Interviewer: The target is dystrophin, with this sequence: MSAPPNHALVLRAAVDQPTASYVRLEEQKNILSEFQRDLNEFVLWLEEADKISGIPLEPGNEQQLKEKLEQVKLLEEELPLRQGILKQLNETGGTVLVSAPISPEEQDKLENKLKQTNLQWIKVRH

The starting minibinder is: DLADAAGYSPAERRRREQRFSRFLVEIHSILRDEGGDEAEAEFIAFLSPRDQRLLRAGLRAQRAAQ

Predicted structure:
Amino acid sequence: MSAPPNHALVLRAAVDQPTASYVRLEEQKNILSEFQRDLNEFVLWLEEADKISGIPLEPGNEQQLKEKLEQVKLLEEELPLRQGILKQLNETGGTVLVSAPISPEEQDKLENKLKQTNLQWIKVRH
Amino acid sequence: DLADAAGYSPAERRRREQRFSRFLVEIHSILRDEGGDEAEAEFIAFLSPRDQRLLRAGLRAQRAAQ
Repeated sequence: MSAPPNHALVLRAAVDQPTASYVRLEEQKNILSEFQRDLNEFVLWLEEADKISGIPLEPGNEQQLKEKLEQVKLLEEELPLRQGILKQLNETGGTVLVSAPISPEEQDKLENKLKQTNLQWIKVRH
Repeated sequence: DLADAAGYSPAERRRREQRFSRFLVEIHSILRDEGGDEAEAEFIAFLSPRDQRLLRAGLRAQRAAQ
């Protein structure tokens, strides 16, 4: 006399309309938090990529040159994946900046950070 | 819809969209000036359809103000 799987319970939870506004607000806060975390992680990657590009080479240090060239190769192999991540960040950023419950000051900070991220990306691609 | 969940009025949503539209125009201008046609095209191609519309509306508004 086993009951079937509880897919209907998942559907019934989705039908509770009086709490939907509270659930959507909490979901929106989670989206904002995830966006900020993902953006911070991407910025950290950009800073590391910028460091690799700017490593000064000591004259006559063939091992250092080989290590920099390998790091640059690995960076170039990551670029297609990172371009897709930036596309997601820009799309989510647009949603957050238009729709999320953030103050005008938080909007300014996010816009500036997103702007600098896009500018730094262009710099790294060269 | 995230804007509905936040409870923003239609007027507040439009104000935020206009602000974001100007933001997109600023990035577009800088990328075009520093990265040329390739950087510009890449930025546009990776915008959602909504954000492409907001960019075009912002560019139109910028031209009208000149």

Designer: All structures and outcomes here are computed predictions, and none has been checked by experiment.

Interviewer: The first trial is E42N, in the binder's third helix. What happens?

Designer: It is computed to be unfavorable. Binder E42 hydrogen-bonds to target Q83 and lies against target R125, forming a salt bridge. Asparagine is shorter, neutral and less suited to a helix, any of which could matter. The variant cannot be placed reliably on the target, so its contacts are unknown.

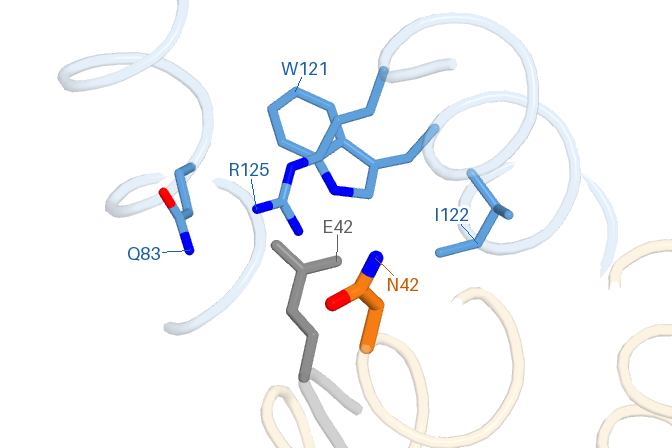
E42N near target Q83, W121, I122 and R125, with the old side chain in gray, the new one in orange and target residues in blue. Throughout, dashed lines are the polar contacts of just the one model drawn; some don't hold up in repeat predictions, and the text doesn't count them.

Interviewer: What about E42S?

Designer: The modelled interface deteriorates relative to the start, again with no dependable binding arrangement. Serine probably cannot reach the target residues that glutamate does, and it supports a helix poorly.

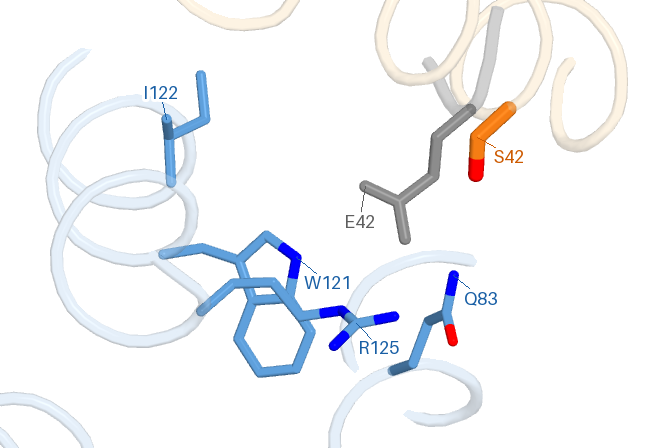
E42S beside target Q83, W121, I122 and R125.

Interviewer: And S29D/E42L, which also changes the binder's second helix?

Designer: Predicted binding is about the same. Binder position 29 has no lasting contact either way. L42 gives up the salt bridge and only grazes target I122 and R125, while binder R50 gains a hydrogen bond to the backbone of target E91. A sizeable, helix-friendly residue may therefore substitute for the charge, though the pair leaves that uncertain. The start remains the running best.

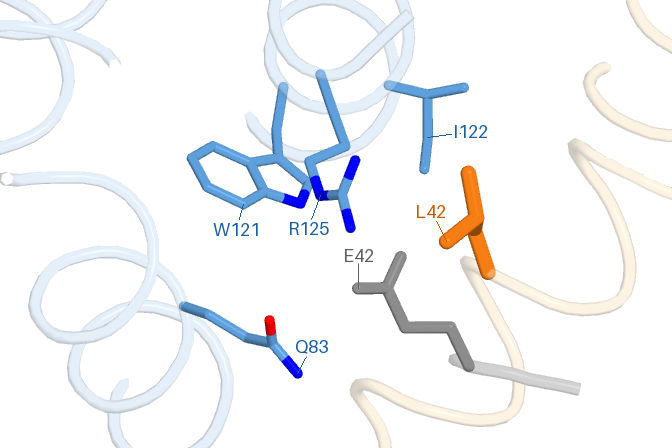
E42L with target Q83, W121, I122 and R125.

Interviewer: How does R19E/R50Q fare, in the second and fourth helices?

Designer: It is predicted to weaken binding, and the binder's placement becomes uncertain. Binder R19 forms salt bridges with target D108 and E111, and binder R50 hydrogen-bonds to target T95. Glutamate at 19 would plausibly be repelled by that acidic patch, but either substitution could contribute.

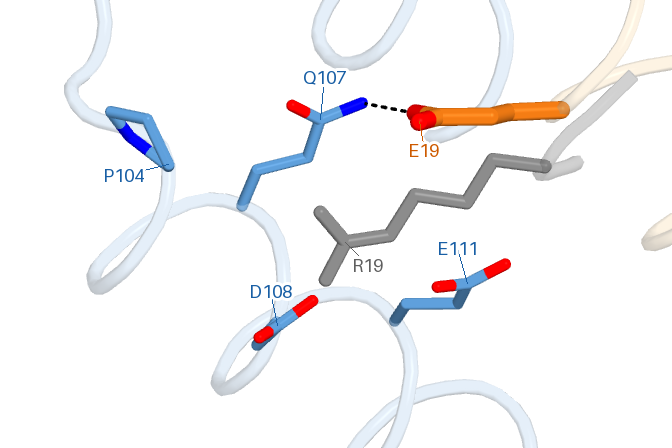
R19E near target P104, Q107, D108 and E111.

Interviewer: What does F23R/E26W do in the second helix?

Designer: This pair is computed to be unfavorable, with no trustworthy complex. Binder F23 rests against target E111, L114 and K115, and binder E26 pairs with the charge of K115. Losing an aromatic face and an acid, while placing a positive charge near that lysine, probably suits this surface poorly.

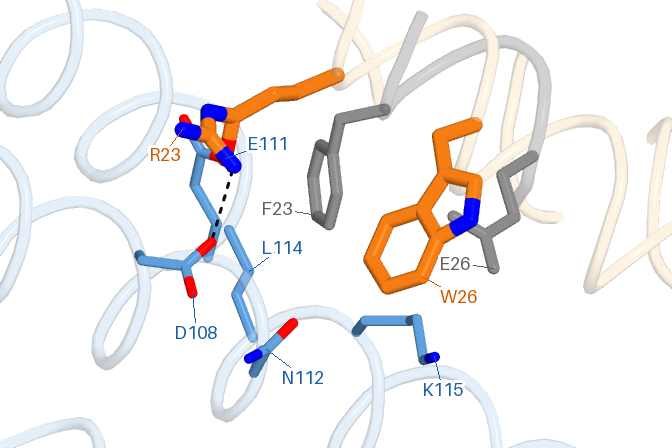
F23R/E26W with target D108, E111, N112, L114 and K115.

Interviewer: What comes of S29D/E42P?

Designer: The modelled interface deteriorates, and no clear binding mode emerges. Proline cannot reproduce the links from binder E42 to target Q83 and R125, and it tends to break helices. Since S29D is tolerated alongside leucine, proline is the likelier cause.

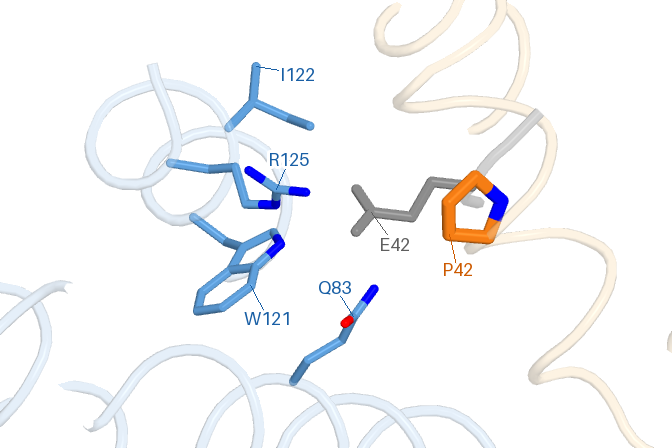
E42P near target Q83, W121, I122 and R125.

Interviewer: And L2A, in the first helix?

Designer: The modelled interface is essentially unchanged. Neither side chain keeps contact with the target. Binder F46 picks up contact with target L86 to no evident benefit, so the substitution is not kept.

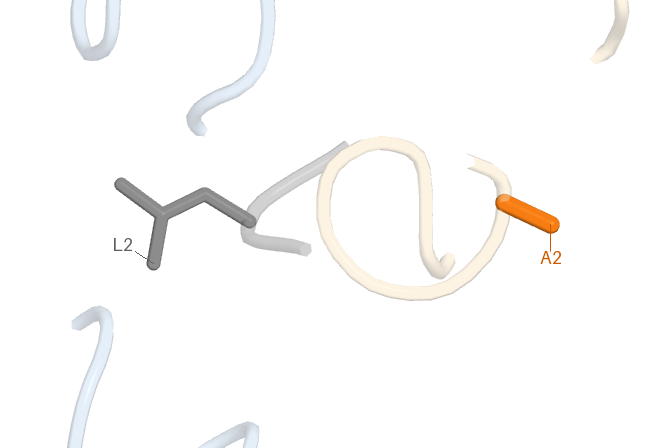
L2A, with the old binder laid onto the new pose and no target residue close enough to draw.

Interviewer: Back in the third helix, how does E42G do?

Designer: It is predicted to weaken binding, and the variant finds no convincing position. Glycine leaves no side chain to meet target Q83 or R125 and makes the backbone flexible. Asparagine, serine, proline and glycine all favor helices less than glutamate and leucine do, so helix stability could explain the pattern here.

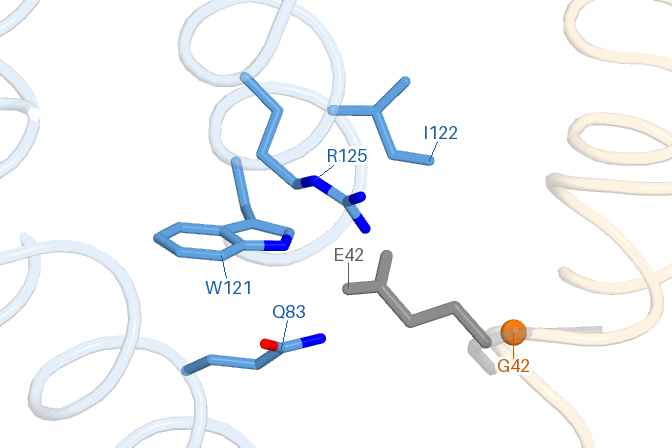
E42G beside target Q83, W121, I122 and R125.

Interviewer: What about E17R/R19Y, in the second helix?

Designer: It is computed to be unfavorable. Binder E17 leans on target V98, and tyrosine at 19 cannot form arginine's salt bridges with target D108 and E111. That lost charge is a plausible cause, but the new complex is too uncertain to read and the substitutions are not separated.

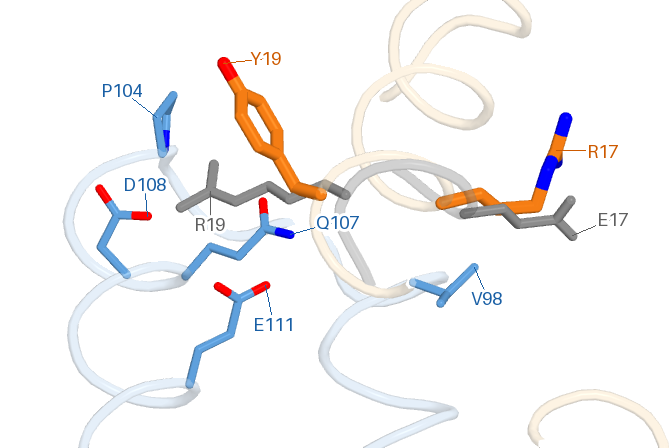
E17R/R19Y with target V98, P104, Q107, D108 and E111.

Interviewer: Farther along that helix, what does G35Y do?

Designer: The modelled interface improves. Glycine makes no sustained contact, whereas tyrosine settles against target I122, and binder L31 now also reaches target L119. The ring probably extends coverage of this hydrophobic patch. G35Y is carried forward as the running best.

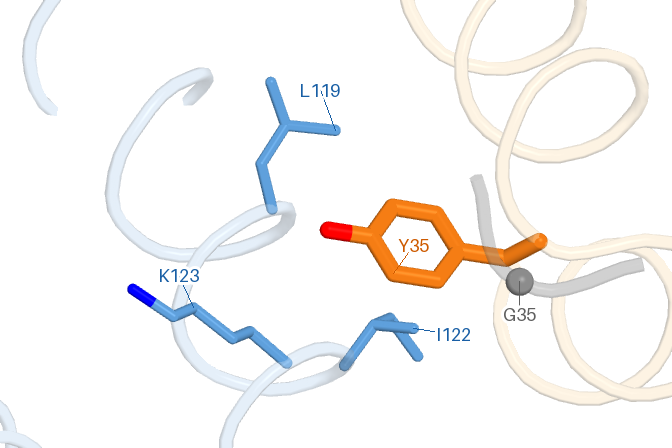
G35Y near target L119, I122 and K123.

Interviewer: On that background, how does R13F/R50E fare, in the second and fourth helices?

Designer: It is predicted to strengthen binding, and both substitutions are kept. Binder R13 only brushes target V98, while F13 sits against target V15 and V98. Binder position 50 trades faint contacts with target E91, G94 and T95 for a salt bridge with target R12. Nearby, binder R16 gains hydrogen bonds to the target backbone at V96, L97 and V98 but loses that at I102, and binder Y8 loses those at A100 and I102. Nonpolar contact and charge pairing may both help, so neither substitution gets sole credit.

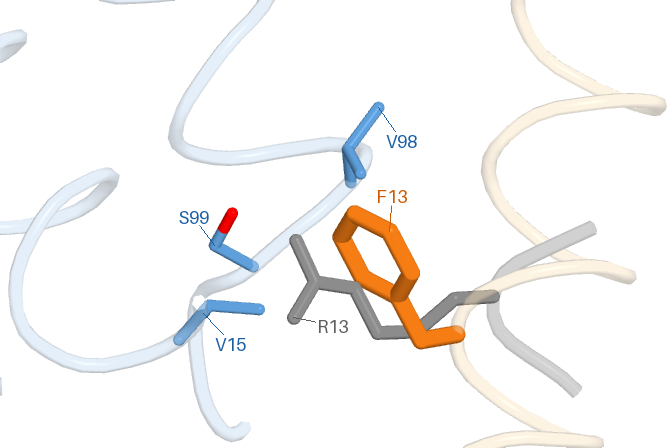
R13F with target V15, V98 and S99.

Interviewer: What happens with L31I, in the second helix?

Designer: It is computed to be favorable and joins the running best. Both side chains contact target L119 and I122, so the differences lie elsewhere. Binder Y35 gains contact with target K123 and binder A39 with target H126, while binder R19 no longer lies against target E111. Isoleucine branches closer to the backbone, which may adjust how the helices seat.

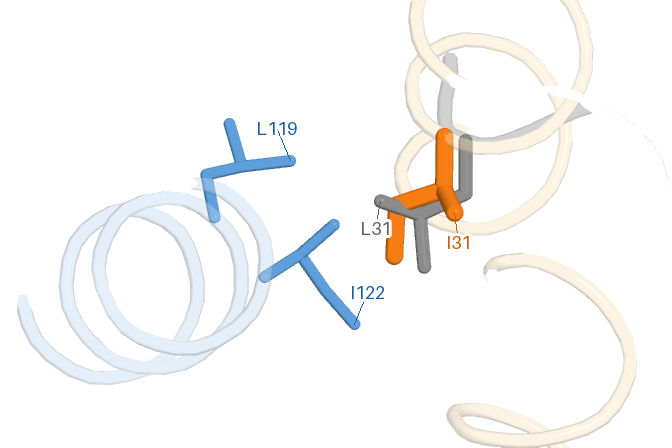
L31I beside target L119 and I122.

Interviewer: And A39D, in the third helix?

Designer: The modelled interface deteriorates sharply. Alanine touches target H126, and aspartate adds a hydrogen bond to it and contact with target I122. However, binder Y35 shifts from target K123 to H126, and binder E42 loses a hydrogen bond it has been making to target W121. Partly burying a charge beside a hydrophobic residue may cost more than the added contacts return.

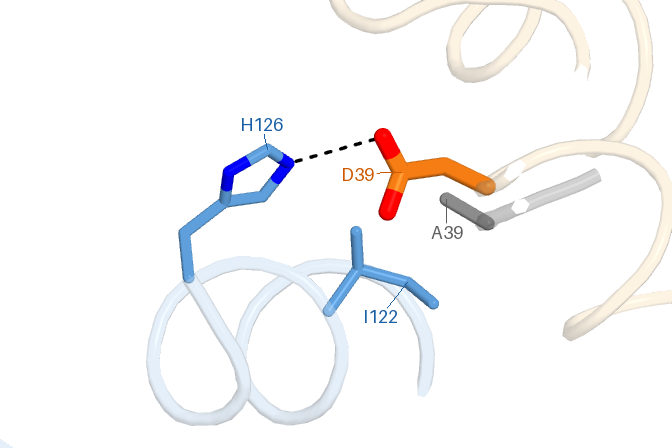
A39D near target I122 and H126.

Interviewer: What does R19S do?

Designer: It is predicted to weaken binding greatly. In the running best, R19 hydrogen-bonds to target Q107 and forms salt bridges with target D108 and E111. Serine scarcely reaches Q107 and E111. This trial isolates the position and suggests that it needs length and positive charge, consistent with the earlier pairs that remove this arginine.

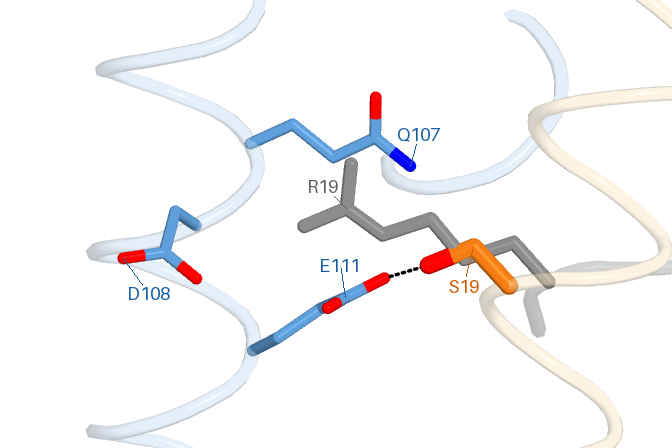
R19S with target Q107, D108 and E111.

Interviewer: How about Y8S/R16Y, in a loop and the second helix?

Designer: That is computed to be strongly unfavorable, leaving no credible bound arrangement. Binder Y8 hydrogen-bonds to the target backbone at S99, and binder R16 does so at V96, L97, V98 and A100. Arginine can donate to neighboring carbonyls in a way tyrosine cannot, which may explain much of the loss, although Y8S could share the blame.

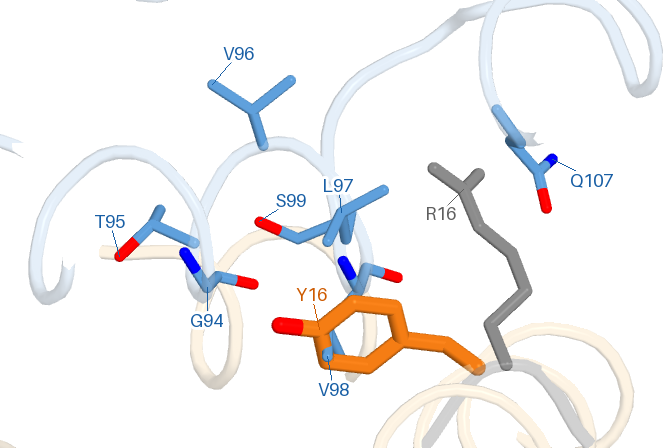
R16Y, with the variant laid onto the earlier design's pose, near target G94 through S99 and Q107.

Interviewer: What comes of A45E/F46L, in the third helix?

Designer: The modelled interface improves substantially, making this the running best. Binder position 45 only skims target K87 before and after. Binder F46 contacts target Q83, L86 and W121, whereas L46 keeps L86 and makes a backbone hydrogen bond with target N90. Binder E42 also gains close contact with target R125. The smaller leucine may let the helix sit more snugly, but a contribution from E45 cannot be excluded.

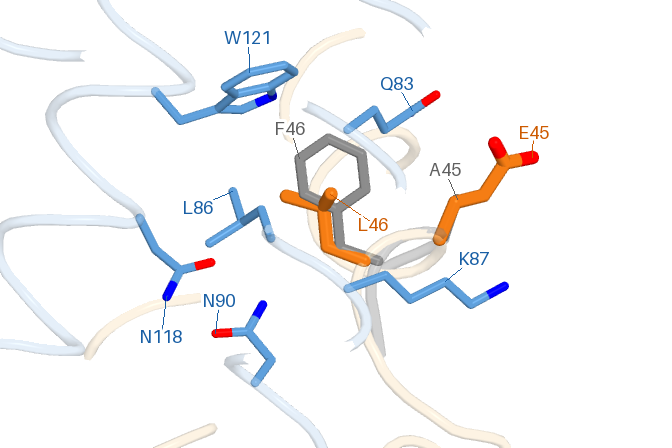
A45E/F46L with target Q83, L86, K87, N90, N118 and W121.

Interviewer: And F23L/A39V, in the second and third helices?

Designer: Predicted binding holds about level, so the pair is not kept. Binder L23 retains target E111 and K115 but loses L114, while binder V39 touches target I122 as well as H126. Binder L46 gains target Q83, binder Y35 loses target K123, and binder E42 loses target W121 and I122. The gains and losses may simply offset each other.

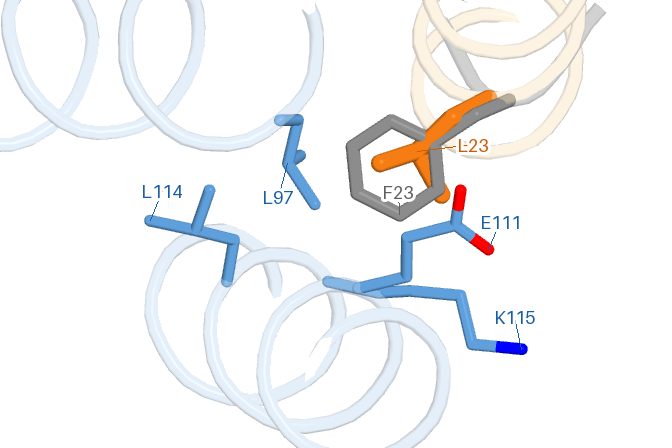
F23L near target L97, E111, L114 and K115.

Interviewer: Which design is best overall?

Designer: The one carrying R13F/L31I/G35Y/A45E/F46L/R50E, which has a confidently modelled interface and is predicted to bind far better than the start. Its sequence is: DLADAAGYSPAEFRRREQRFSRFLVEIHSIIRDEYGDEAEAEFIELLSPEDQRLLRAGLRAQRAAQ

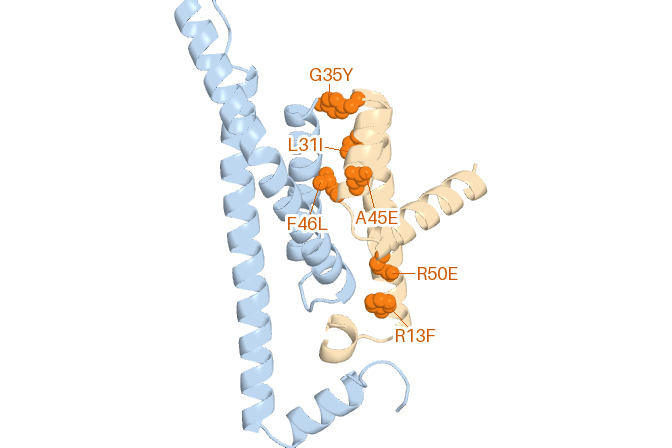
The whole final complex, with the target in pale blue, the binder in pale orange and side chains that differ from the start as orange spheres.

Interviewer: So what does this target want from a binder?

Designer: The predictions favor an interface carried by the binder's second and third helices. In the second, they favor arginine at 16 for the target backbone from V96 to A100, and at 19 for acidic target D108 and E111. Binder F13 and F20 cover target V98, while a hydrophobic residue at 23 and an acid at 26 meet target K115, though none of these is varied alone. Isoleucine at 31 and tyrosine at 35 suit the patch around target L119 and I122.

In the third helix, they favor a small nonpolar residue at 39, a helix-friendly one at 42, where glutamate pairs with target R125, and leucine at 46 together with glutamate at 45. They argue against removing binder R16 or R19, replacing binder F23 and E26 with arginine and tryptophan, putting aspartate at 39, or putting a poor helix former at 42.